User: The target is pullulanase from Sporosarcina: MNITQHTVSELKDPTGILTGKRYEFHLFLEFEEDDELLEEDAAGIRTIYVVDGEVDKIIASYFFKKGTEQALDFELEEQESEAVLAFCRENTEKVEETSTNN
The starting minibinder is: SMSERERRREEAEQRFLRLAAVLRKRFLTPEQYPGIMRELREAASAVPPDNVIMQEILEAFRERAEALAAQ

Co-folded model of the target and the binder:
């Protein structure tokens, strides 16, 4: 899986009911020329990543279409889900460092 | 029109957040909880399913309602 660009932002819970922090990731992927996802005009994967104490997890993850961000009816394979989790984990620490260190 | 659809969605989101704030207070009786939960689910049905925060809040309240009913 080749992630060429990403964005991340923290999702706030306006009610204060949920524990932990949630981050919305958009992972922009480069697809091989014969990939069915390329034919469906996929841009990448949208992921909601949760950090709650020592626990982290993904609670939503799906391929999305260029321009509209419409969800595509393709499931992530186990290896793709593992790679997404690892990427989110590594790239959330940068967001926290930027917010707290400055 | 698209503008009307957007306004209805925004109104549903605001109603959802208002109802969730009432449920958070924990002062509600078991008799009051189901009615507010019904209104919360109705407001949530107008919110796009990709609003993961609102869906997660709804699930948290569903779990609390089930716990209250089990008392």
């Amino acid at each position: 899986m080749n992630i060429t660009q990403h964005t991340v932002s923290e999702l706030k819970d306006p009610t204060g009911i949920l524990t932990g922090k949630r981050y919305e990731f958009h992972l922009f992927l480069e697809f091989e020329e014969d990939d069915e996802l390329l034919e469906e005009d996929a841009a990448g994967i949208r992921t909601i990543y949760v950090v709650d104490g020592e626990v982290d997890k993904i609670i939503a993850s799906y391929f999305f279409k260029k321009g509209t961000e419409q969800a595509l009816d393709f499931e992530l394979e186990e290896q793709e889900s593992e790679a997404v989790l690892a990427f989110c984990r590594e790239n959330t620490e940068k967001v926290e460092e930027t917010s707290t260190n400055n | 029109s698209m503008s009307e659809r957007e306004r209805r969605r925004e109104e549903a989101e605001q109603r959802f957040l208002r109802l969730a704030a009432v449920l958070r207070k924990r002062f509600l009786t078991p008799e009051q909880y189901p009615g507010i939960m019904r209104e919360l689910r109705e407001a949530a049905s107008a919110v796009p399913p990709d609003n993961v925060i609102m869906q997660e809040i709804l699930e948290a309240f569903r779990e609390r309602a089930e716990a209250l009913a089990a008392q």
Where do they meet?

Model: The site spans target loop residues from Leu11 to Leu18 and the strand residues Arg22, Arg46 and Ile48. The binder faces it with helices 1 and 3. All structures and binding outcomes here are computed predictions, not measurements.

User: The first round is R24Y+A46P. Binder Arg24 touches target Ile17 and hydrogen-bonds to the Thr15 backbone; binder Ala46, in a loop, has no lasting contact. Evaluate the effect on affinity.

Model: Predicted affinity increases greatly, making this the best design so far. Binder Tyr24 still meets target Ile17 without the hydrogen bond, binder Leu17 gains target Thr15, and binder Asp50 loses its backbone bond to target Arg46. Aromatic packing or a loop stiffened by proline may help, but their contributions are inseparable.

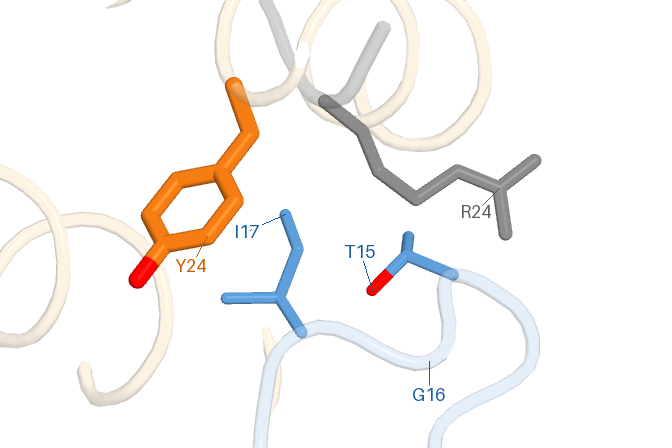
R24Y beside target Thr15, Gly16 and Ile17, with the old side chain gray, the new orange and target residues blue. In every panel, a dashed line is a polar contact in that particular model; the text goes by what most predictions agree on, which may be fewer bonds.

User: Binder Ile53, in helix 3, rests against target Leu11, Lys12, Asp13 and Leu18. Classify I53N as affinity-enhancing, affinity-reducing or neutral.

Model: Strongly affinity-reducing, as modelled. No reliable binding arrangement emerges, probably because polar asparagine suits the target's leucines poorly.

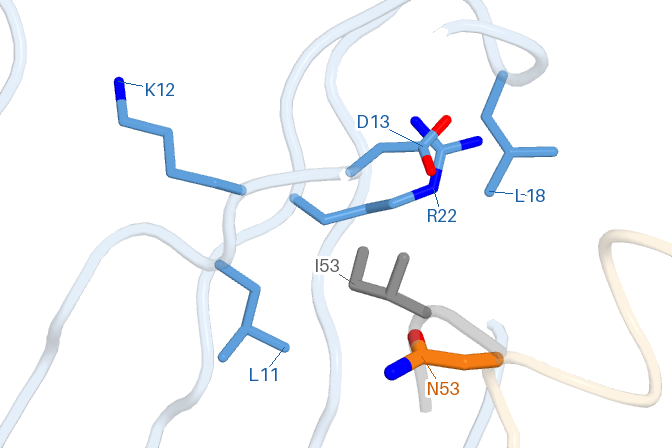
I53N with target Leu11, Lys12, Asp13 and Leu18.

User: In helix 3, binder Ile57 contacts target Thr15 and Leu18, while binder Ala60 grazes target Ile17 and Leu18. Does I57W+A60V improve recognition?

Model: No, predicted recognition worsens sharply. The tryptophan adds target Ile17, but binder Ile53 loses target Leu11 and Leu18, and binder Glu56 also loses Leu18. The added bulk may pry neighbors away.

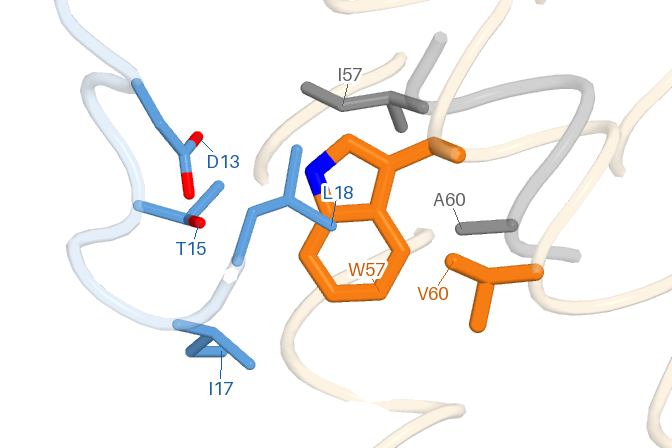
I57W+A60V with target Thr15, Ile17 and Leu18.

User: Binder Arg62, in helix 3, has no stable target contact. Evaluate R62F.

Model: Predicted affinity increases, and R62F is carried forward. Phenylalanine makes no stable contact either, so the contacts leave this gain unexplained.

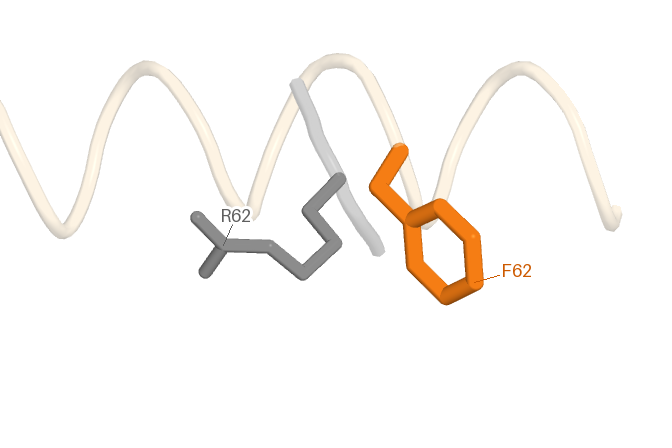
R62F, with no target residue near enough to draw.

User: Binder Ile57 now leans on target Leu18. Classify I57E.

Model: Strongly affinity-reducing in the prediction, with no dependable placement. A charge against that leucine is probably costly to bury.

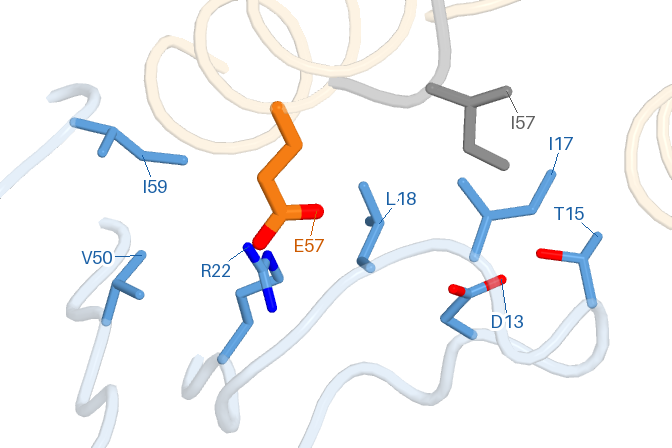
I57E overlaid on the earlier pose, near target Thr15, Ile17 and Leu18.

User: Binder Ala21, in helix 1, touches target Thr15. Binder Glu56 contacts target Leu18 and Ile59 and forms a salt bridge with Arg22. Does A21L+E56I improve recognition?

Model: No, computed recognition is far worse, and the binder's position becomes uncertain. Leucine might crowd the target loop, or beta-branched isoleucine might fit helix 3 poorly; this round cannot say which.

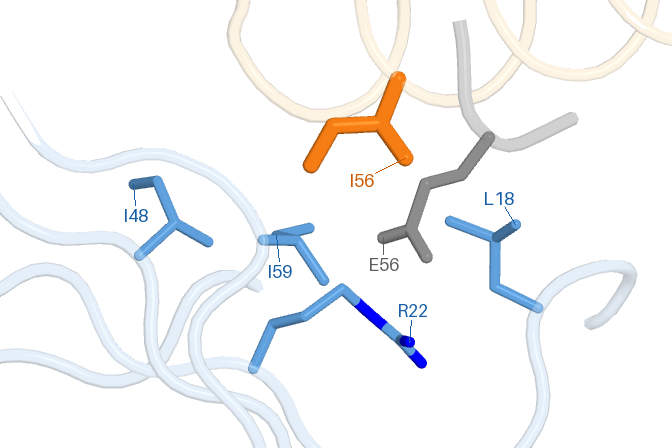
E56I with target Leu18, Arg22, Ile48 and Ile59.

User: Evaluate A20S+A21L, where binder Ala20 brushes target Ile17 and binder Ala21 meets target Thr15.

Model: No discernible effect on predicted affinity, so neither is kept. Both contacts persist. Leucine seems tolerable here, pointing to E56I as the previous round's likelier problem.

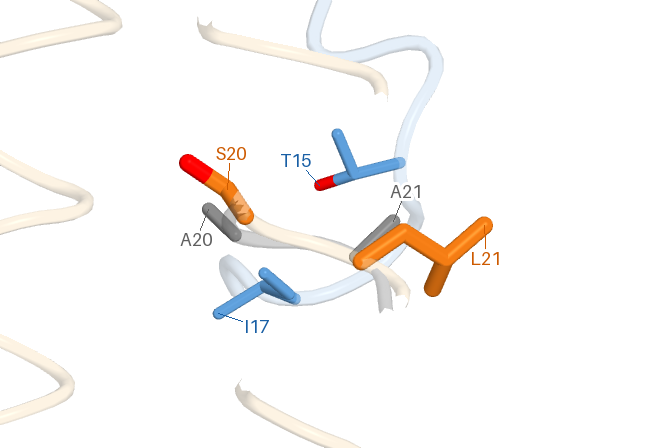
A20S+A21L with target Thr15 and Ile17.

User: Binder Pro34, in helix 2, lacks lasting contact; binder Val52, in helix 3, touches target Ile48. Classify P34K+V52P.

Model: Predicted to be strongly affinity-reducing. Yet binder Pro52 keeps target Ile48 and adds Leu11, while binder Ile53 and Ile57 gain target Arg22 and Thr15, respectively. Contacts don't explain the loss; removing or adding proline may disturb a helix.

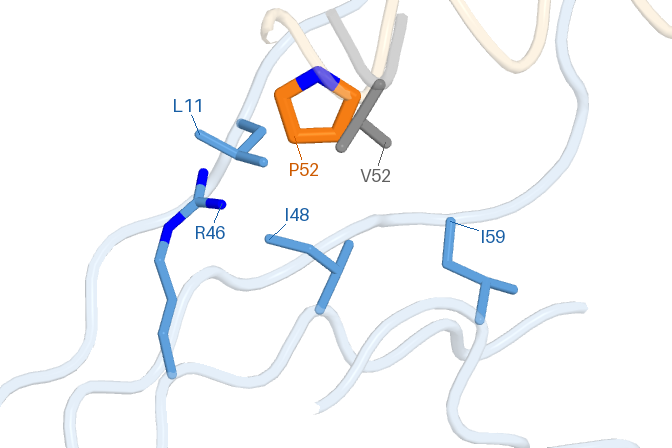
V52P with target Leu11, Arg46, Ile48 and Ile59.

User: Binder Ala20 only skims target Ile17. Does A20G improve recognition?

Model: No, modelled recognition worsens. Glycine loses that touch, and binder Leu17 and Ala21 release the target's Pro14–Thr15 stretch, although contacts form elsewhere with target Pro14, Arg46 and Ile59. Flexible glycine may loosen helix 1.

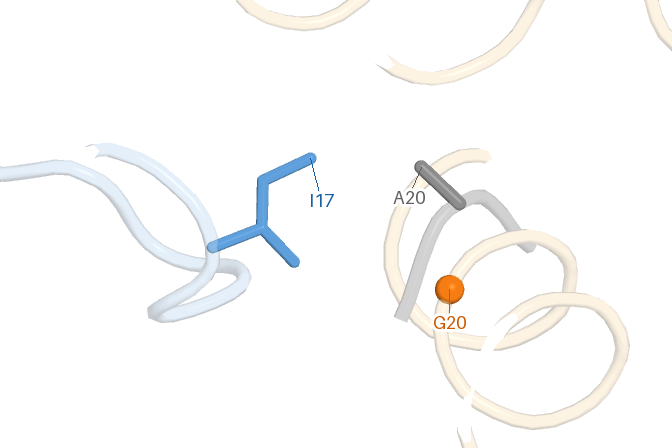
A20G with target Ile17.

User: Evaluate I53L+E56D. Binder Ile53 touches target Leu18; binder Glu56 reaches target Leu18, Arg22 and Ile59.

Model: Predicted affinity decreases. The new leucine meets target Asp13 instead of Leu18, and the shorter aspartate keeps the salt bridge but loses target Ile59. Both conservative mutations may sacrifice nonpolar packing.

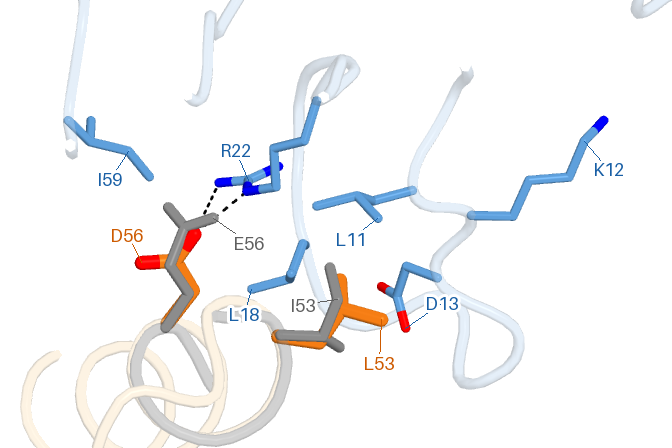
I53L+E56D with target Asp13, Leu18, Arg22 and Ile59.

User: Classify A20W+E56V. Binder Ala20 grazes target Ile17, and binder Glu56 lies against target Leu18, Arg22 and Ile59.

Model: Strongly affinity-reducing, by prediction, with no convincing docked arrangement. Tryptophan may be too large, and valine shares isoleucine's suspect branching.

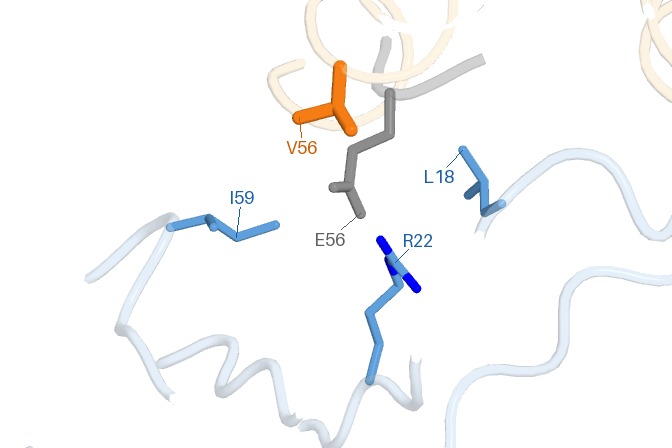
E56V overlaid on the earlier pose, near target Leu18, Arg22 and Ile59.

User: Binder Pro34 has no regular target partner, while binder Ile53 has target Leu18. Does P34E+I53L improve recognition?

Model: No, predicted recognition falls steeply, leaving no trustworthy pose. Both variants containing I53L fare poorly, suggesting that isoleucine's shape matters, though neither isolates it.

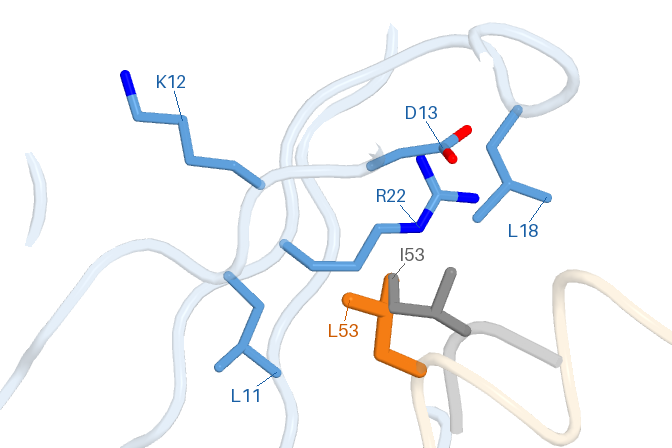
I53L with target Leu11, Asp13 and Leu18.

User: Binder Arg38 and Ala43, in helix 2, make no sustained target contact. Evaluate R38A+A43E.

Model: Computed affinity decreases. Neither replacement engages the target, so contacts offer no explanation.

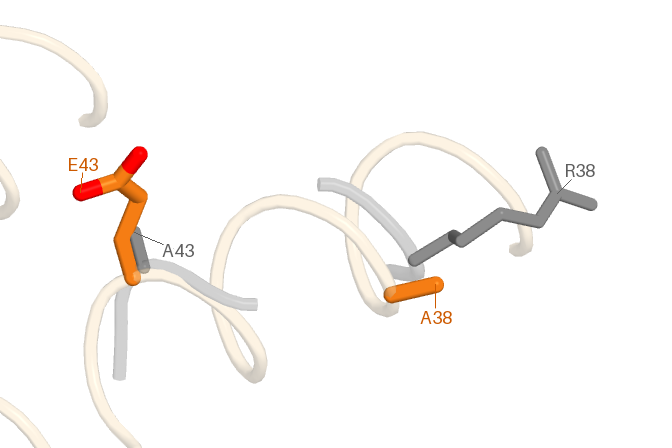
R38A+A43E, with the old binder overlaid on the new pose and no target residue close enough to draw.

User: Classify A20Y, at the binder alanine that lightly touches target Ile17.

Model: Strongly affinity-reducing, as computed. The binder finds no clear placement, suggesting too little room for a ring.

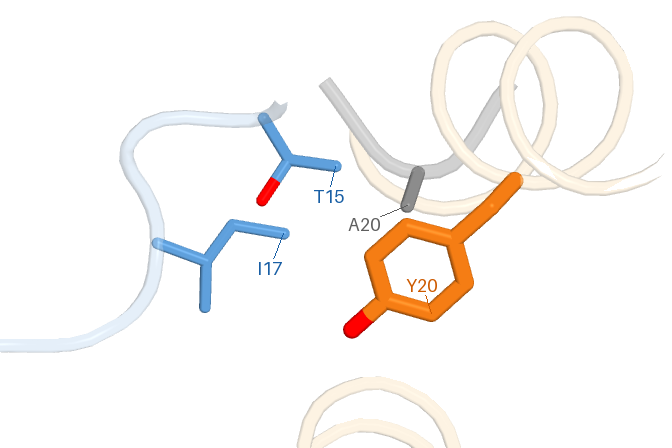
A20Y with target Thr15 and Ile17.

User: Binder Ala20 and Ala60 both brush target Ile17, the latter also target Leu18. Does A20D+A60P improve recognition?

Model: No, recognition is expected to worsen greatly, and the pose is unresolved. Charge beside a nonpolar residue, proline within helix 3, or both could be responsible.

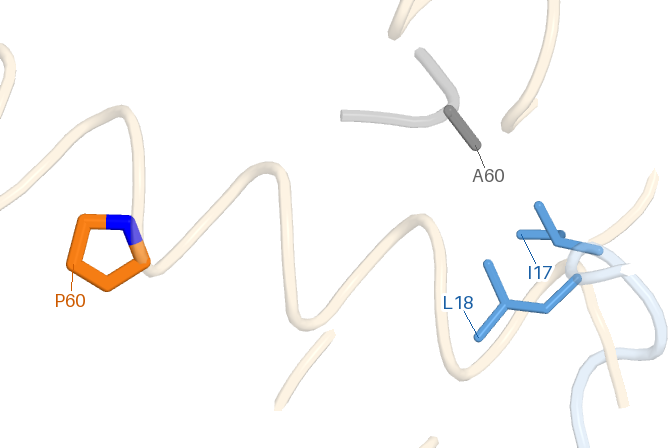
A60P overlaid on the earlier pose, near target Ile17 and Leu18.

User: Binder Leu17, in helix 1, covers target Pro14 and Thr15; binder Ile57 meets target Leu18. Evaluate L17H+I57V.

Model: Predicted affinity is essentially unchanged, so the best design so far stands. Both replacements preserve those contacts, and binder Phe61 settles against target Ile17. These positions apparently accept modest changes that maintain packing.

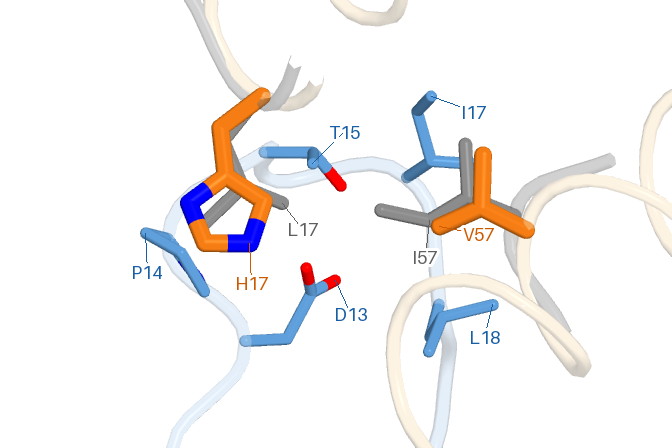
L17H+I57V with target Pro14, Thr15, Ile17 and Leu18.

User: In helix 3, binder Ile53 contacts target Leu18, and binder Phe61 skims target Ile17. Classify I53W+F61L.

Model: Strongly affinity-reducing in the prediction, without a reliable pose. Tryptophan may overfill the isoleucine's space, though F61L could contribute.

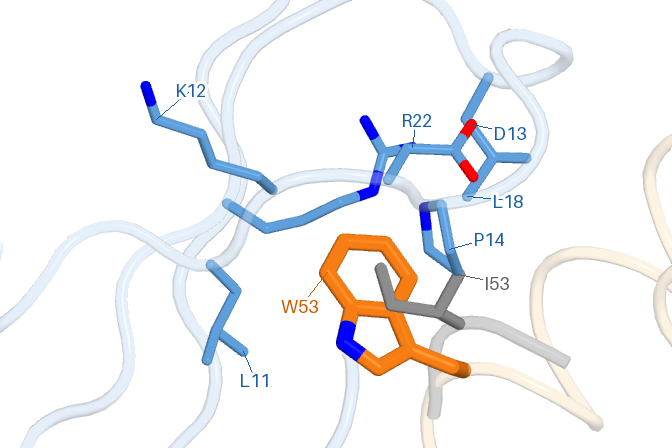
I53W with target Leu11, Asp13, Leu18 and Arg22.

User: Binder Glu56 pairs with target Arg22 and touches Leu18 and Ile59; binder Glu66, further along helix 3, has no lasting contact. Does E56A+E66L improve recognition?

Model: Yes, predicted recognition improves, giving a new best design so far. Binder Ala56 retains only target Leu18, and binder Leu66 makes no stable contact. The salt bridge thus appears dispensable. Both new residues favor helices, which may help, but neither earns the credit alone.

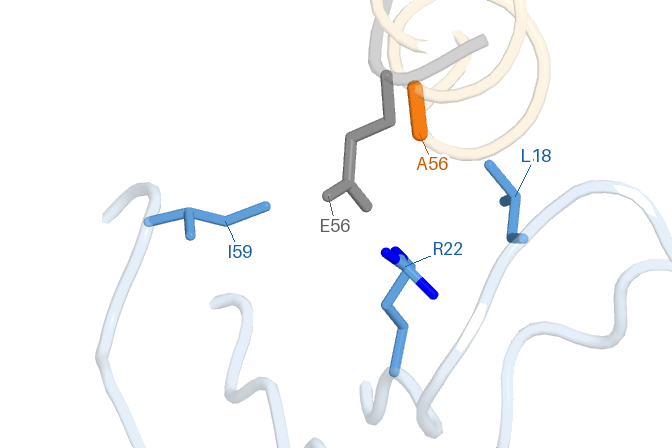
E56A with target Leu18, Arg22 and Ile59.

User: Binder Arg5 and Arg9, in helix 1, have no consistent target partners. Evaluate R5K+R9D.

Model: No discernible effect on modelled affinity, and the pair is not kept. Both positions remain off the interface, which probably explains the tolerance.

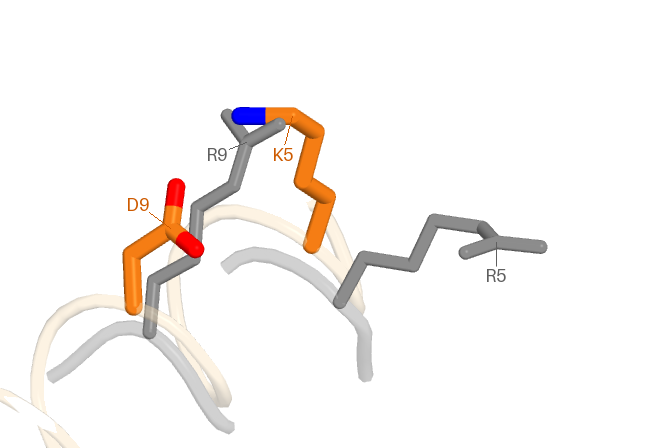
R5K+R9D, with the old binder overlaid on the new pose and no target residue within drawing range.

User: Which design is best overall?

Model: The one carrying R24Y+A46P+E56A+R62F+E66L, with a confidently modelled interface and far better predicted binding than the start: SMSERERRREEAEQRFLRLAAVLYKRFLTPEQYPGIMRELREAASPVPPDNVIMQAILEAFFERALALAAQ

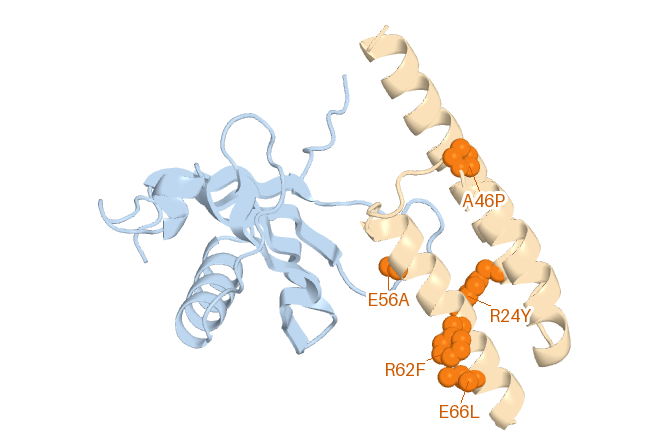
The final complex, with the target pale blue, the binder pale orange and side chains differing from the start as orange spheres.

User: What does this target want from a binder?

Model: The predictions favor closely fitted, mostly nonpolar packing along the target loop. From helix 1, binder Leu17 and Ala21 cover the target's Pro14–Thr15 stretch, and aromatic binder Tyr24 meets target Ile17. From helix 3, binder Val52 touches target Leu11 and Ile48, while binder Ile53, Ala56 and Ile57 surround target Leu18, with Ile53 also spanning target Leu11 to Asp13.

On the binder, they favor isoleucine at 53, a medium aliphatic side chain at 57, and alanine or perhaps serine at 20. Alanine suffices at 56. They disfavor asparagine at 53, glutamate at 57, and glycine or a large ring at 20. Paired mutations also caution, less directly, against tryptophan at 53 or 57, beta-branching at 56, and proline in helix 3. Positions outside the interface, such as 62, matter too, and extra contacts alone do not ensure better predicted binding.